# Shaping a nanobody against a RelE family toxin

The surface this nanobody covers is built mostly from two helices and the edge of a strand near the start of the target chain, where greasy side chains lie between charged ones. The target is an Enterobacterales RelE family toxin from a type II toxin-antitoxin system. All the structures and effects described here are model predictions, with no experimental test behind them.

Target sequence: MLNTIVTTPRFERKIDLLDNRLSHLFIEKLKKLETDNLSSIFEQSEKLNGFSETHLWITRISNDYRLIFRIADKNEIELIDIVSRHVLSKFGKERK

Starting nanobody: EVQLVESGGGLVQAGGSLRLSCVASGITLEDNSLAWYRQPPGNERDWVATIYLELTFYADSVKGRFTVSRDNAKNTLYLQMNSLEPEDTATYYCWDKDSKIWGQGTLVTVSS

Residues are numbered sequentially along each chain, without an antibody numbering scheme. At the start, the binder's CDR2 makes most of the contacts: Y52, L53, L55 and F57 lie against a largely hydrophobic patch that includes target I5, I15, F26, I27 and L30. CDR3 reaches target H24 and K31, while the framework touches target D16, D19 and N20. Each step modifies the working design, the best so far, and is compared with it.

1. D31V/Y52F/F57L sharply reduces predicted binding, and the model finds no reliable pose. Binder D31 has no steady contact to lose, but Y52F removes the hydroxyl that hydrogen-bonds to target E34. F57L shrinks a ring that rests on target I15, L18, S23, F26 and I27. Either loss could matter, and this step cannot separate them.

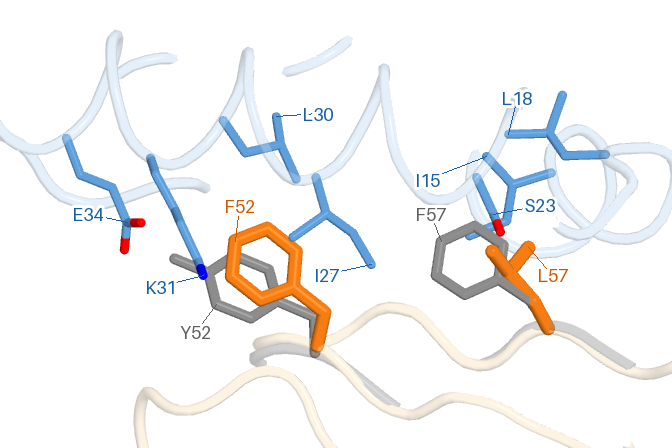
Y52F and F57L overlaid on the earlier pose near target I15, I27 and E34, with old side chains gray, new ones orange and target residues blue. Only one of the repeated predictions is pictured each time, with dashes for its possible hydrogen bonds; only those that persist from model to model count as bonds in the text.

2. D98V is strongly disfavored by the calculation. Binder D98 forms a salt bridge with target K31, which valine cannot do, and the variant has no dependable placement. This suggests that a negative partner for that lysine matters.

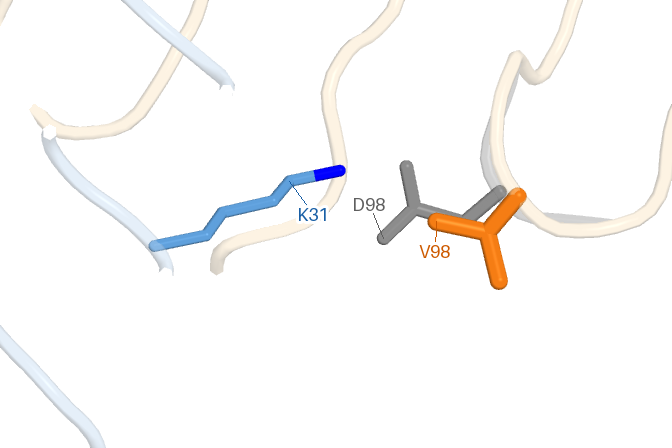
D98V overlaid on the earlier pose beside target K31.

3. S33A/E54S/K97E greatly improves predicted binding and becomes the working design. Binder E54 sits near target E12, a like charge, and serine replaces that likely repulsion with a hydrogen bond. Position 97 trades packing against target H24 for a salt bridge with K31, though it now lies near the acidic E28. Position 33 only grazes the target before and after. Nearby packing shifts too, with binder W47 reaching target S23 and H24, and binder T50 meeting I27. Better charge matching is a plausible explanation, but no one substitution can take the credit.

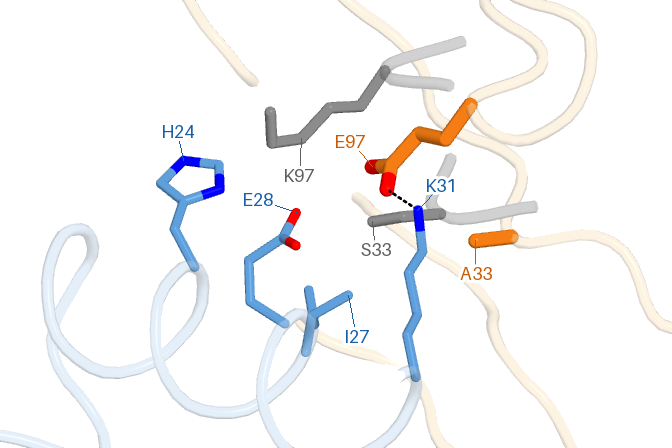
K97E and S33A with target H24, I27, E28 and K31.

4. L55K makes a much poorer predicted binder, with no trustworthy pose. Binder L55 nestles against target T7, E12 and I15. Lysine might seem a good partner for E12, but its charge is probably costly in this partly buried spot.

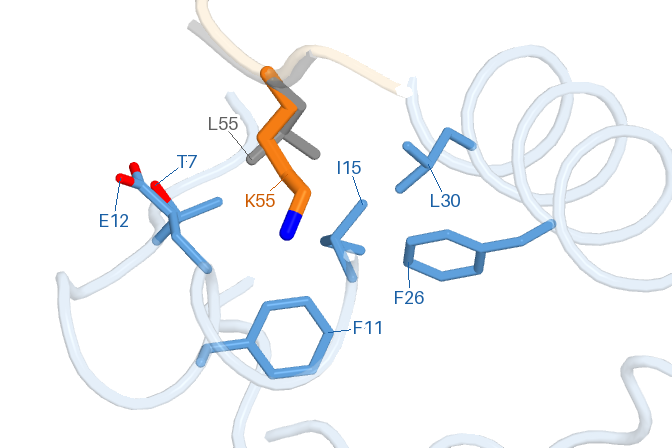
L55K overlaid on the earlier pose among target T7, E12, I15 and F26.

5. With A33V, predicted binding falls steeply. Valine only brushes target I27 and K31, much as alanine brushes K31, yet binder E97 loses its salt bridge to that lysine. The branched side chain may disturb its neighbors, although the contacts hardly account for so large an effect.

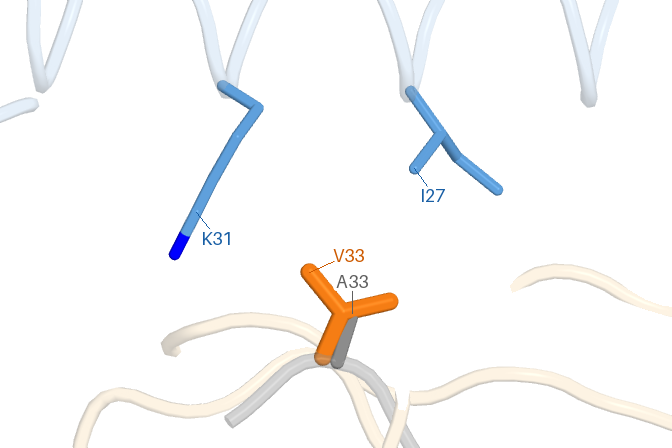
A33V beside target I27 and K31.

6. The calculation disfavors L55I/A59N/E97H. Isoleucine keeps leucine's contacts with target T7, E12 and I15, and binder N59 turns a glancing touch on target N20 into a hydrogen bond. Binder H97 hydrogen-bonds to target E28 but merely leans on K31. The new hydrogen bonds may not repay the lost salt bridge, though any of the three substitutions could contribute.

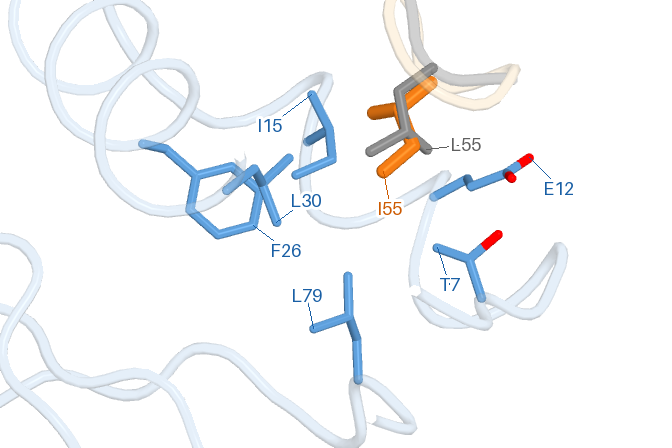
L55I among target T7, E12, I15 and F26.

7. Y52I is a far poorer predicted binder. The tyrosine lies against target L30 and K31 and hydrogen-bonds to E34. Isoleucine is hydrophobic but has neither the reach nor the hydroxyl, which may be why no convincing pose emerges.

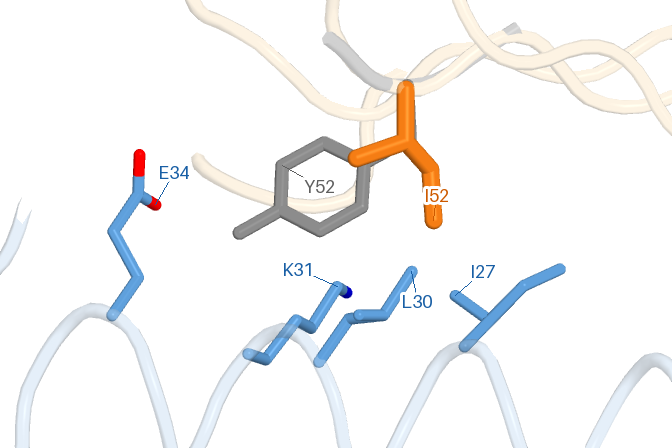
Y52I overlaid on the earlier pose near target L30, K31 and E34.

8. A33Y/L55N/D98Y reduces predicted binding, and the nanobody docks differently. Binder Y33 now meets target V87, K90, F91 and E94. Binder N55 leaves the T7/E12/I15 patch for target F51, S52 and E53, while Y98 rests on target K14 in place of the old bridge to K31. These contacts belong to another pose, so they say little about the original site.

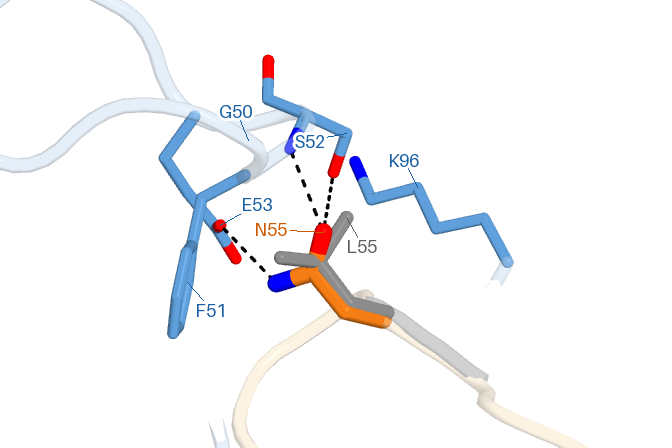
L55N near target F51, S52 and E53, with the old binder overlaid on the new pose.

9. A33V/L55A/E97K is heavily disfavored by the calculation, which cannot settle on a pose. It repeats the valine from step 5, trims away most of the leucine that covers target I15, and puts a positive charge where an acid pairs with target K31. Each is a plausible liability.

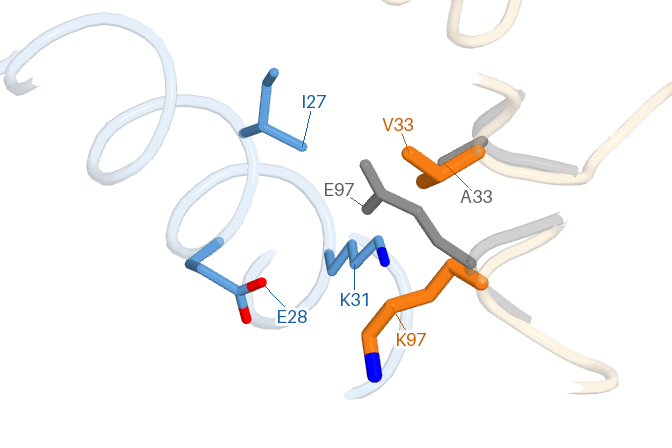
E97K and A33V overlaid on the earlier pose near target I27, E28 and K31.

10. Y52V cuts predicted binding drastically, leaving the placement uncertain. Valine is shorter still than isoleucine, so it presumably cannot span target L30 and K31, and it offers E34 no hydrogen bond.

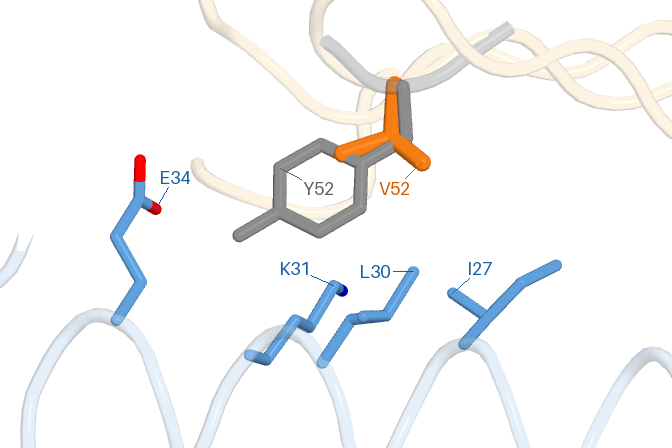
Y52V overlaid on the earlier pose near target L30, K31 and E34.

11. Y52L/F57L/A59L yields a much poorer predicted binder with no reliable pose. Both aromatic rings over the target's helical patch give way to leucine, and position 59, which just skims target N20, gains bulk. Keeping side chains hydrophobic does not appear to be enough.

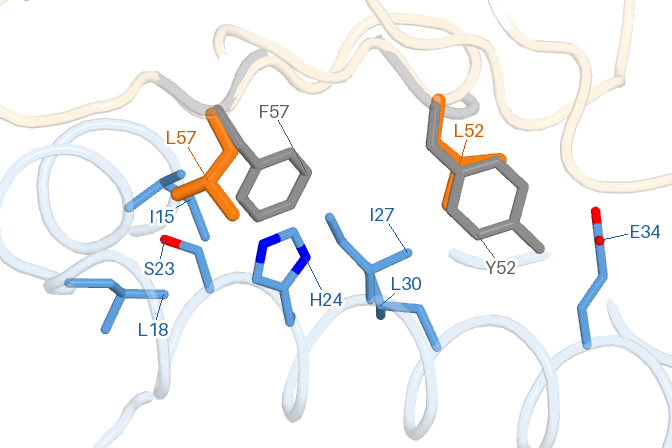
F57L and Y52L overlaid on the earlier pose near target I15, I27, L30 and E34.

12. Y58P improves predicted binding and joins the working design. The tyrosine makes only slight contact with target N20, and proline is similarly light on D16 and N20. The gain appears two residues along, where binder D60 now packs against target D19 and N20 and hydrogen-bonds to the N20 backbone. Proline restricts backbone motion, so it may hold this stretch in a better position.

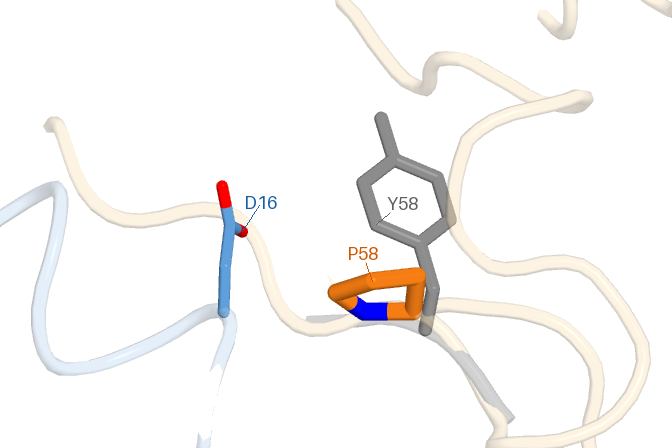
Y58P beside target D16.

13. Y52W is strongly disfavored by the calculation, and no dependable pose remains. Tryptophan is aromatic and can donate a hydrogen bond, but it is wider and its donor sits elsewhere. Together with the smaller replacements, this suggests that target L30, K31 and E34 suit tyrosine's particular shape.

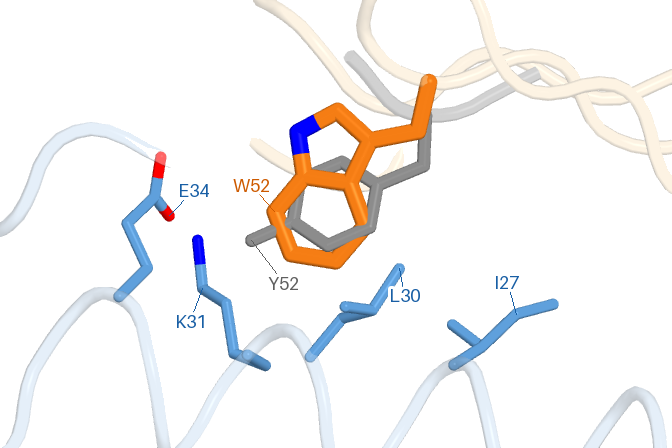
Y52W with target I27, L30, K31 and E34.

14. E30D/S54G/F57L greatly reduces predicted binding, and the pose changes. Binder position 30 has no steady contact in either form. Glycine gives up the hydrogen bonds that S54 now makes to target T7 and E12, and binder L57 leaves the helical patch for target K90 and F91. Two neighboring holds are altered at once, so neither alone can be blamed.

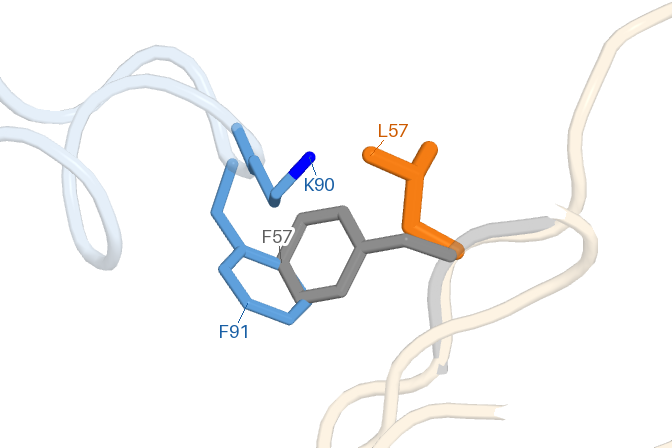
F57L near target K90 and F91, with the old binder overlaid on the new pose.

15. E97K is a poorer predicted binder. The lysine forms a salt bridge with target E28, and binder D98, no longer paired with K31 in the working design, takes that role again. Even so, this reversal of one substitution from step 3 indicates that glutamate suits position 97 better, perhaps because it complements K31 directly.

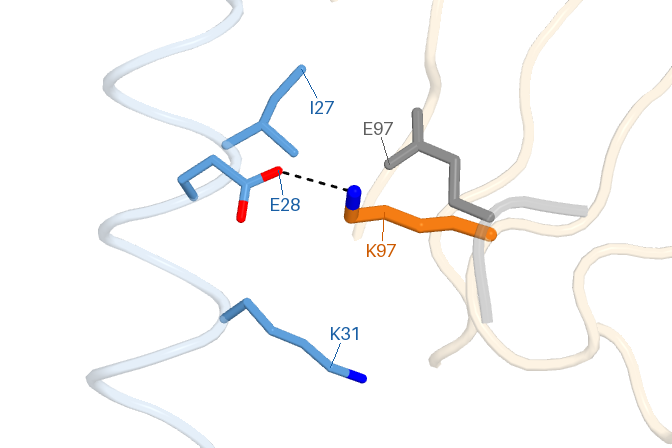
E97K with target I27, E28 and K31.

16. L53F/S54R/F57L lowers predicted binding by a wide margin and moves the nanobody. Binder position 53 goes from target I5 to R10 and F51. Binder R54 only grazes target S52, with the serine's hydrogen bonds gone, and L57 again lands on target K90 and F91. Every variant carrying F57L so far has lost the original pose, but it has always come with other substitutions.

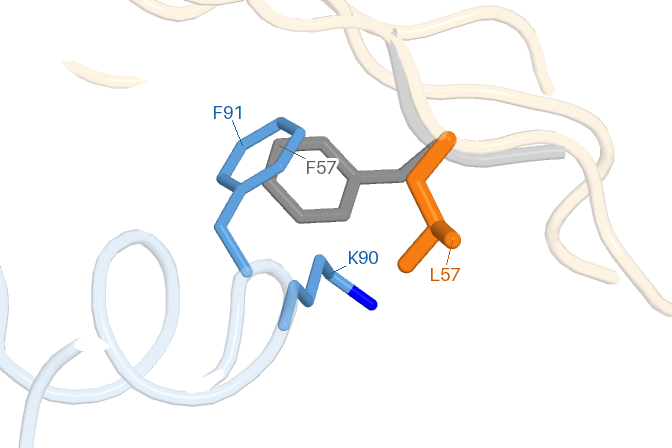
F57L beside target K90 and F91, with the old binder overlaid on the new pose.

17. L55Y is sharply disfavored by the calculation, with no credible pose. Leucine fits against target T7 and E12, where a long, rigid ring may lack room. Considered alongside lysine, it points to a site that prefers a medium-sized nonpolar side chain.

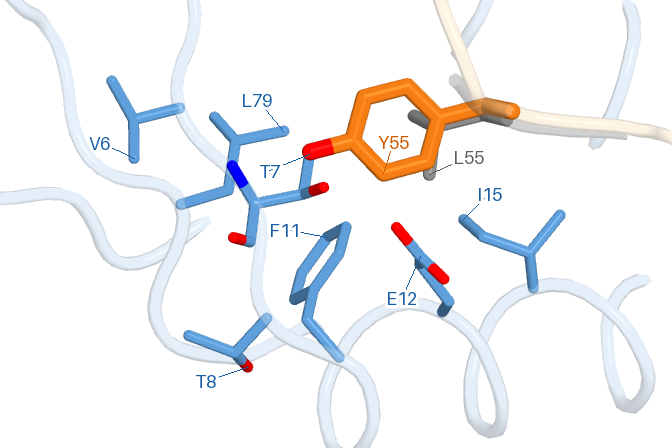
L55Y overlaid on the earlier pose among target T7, F11, E12 and I15.

The best design overall comes from step 12 and carries S33A/E54S/Y58P/K97E. It is a much better predicted binder than the starting nanobody, and its modelled interface is confident.

Final nanobody: EVQLVESGGGLVQAGGSLRLSCVASGITLEDNALAWYRQPPGNERDWVATIYLSLTFPADSVKGRFTVSRDNAKNTLYLQMNSLEPEDTATYYCWDEDSKIWGQGTLVTVSS

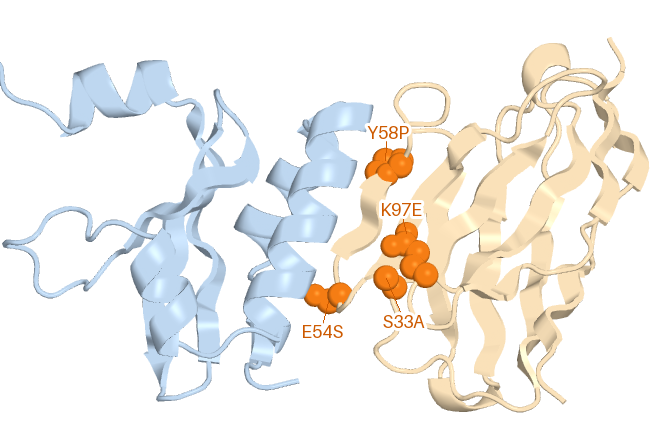
The whole final complex, with the target pale blue, the binder pale orange and the side chains that differ from the start as orange spheres.

For this target, the predictions favor a closely fitted CDR2. Binder position 52 wants tyrosine, covering target L30 and K31 and bonding to E34. Position 55 is best as leucine against target T7 and E12. Phenylalanine at 57 spans target I15, S23, F26 and I27 and looks worth keeping, though it is never changed alone. Binder W47, T50 and L53 complete the packing.

Around that core, the calculations favor a small hydrogen-bonding residue at binder position 54, a small side chain at 33 and glutamate at 97 facing target K31. Proline at 58 is favored too, with binder D60 and K63 holding the target backbone from D16 to N20. The changes they argue against are swapping Y52 for smaller aliphatic residues or tryptophan, adding charge or bulk at 55, crowding position 33, and removing the acids that pair with target K31.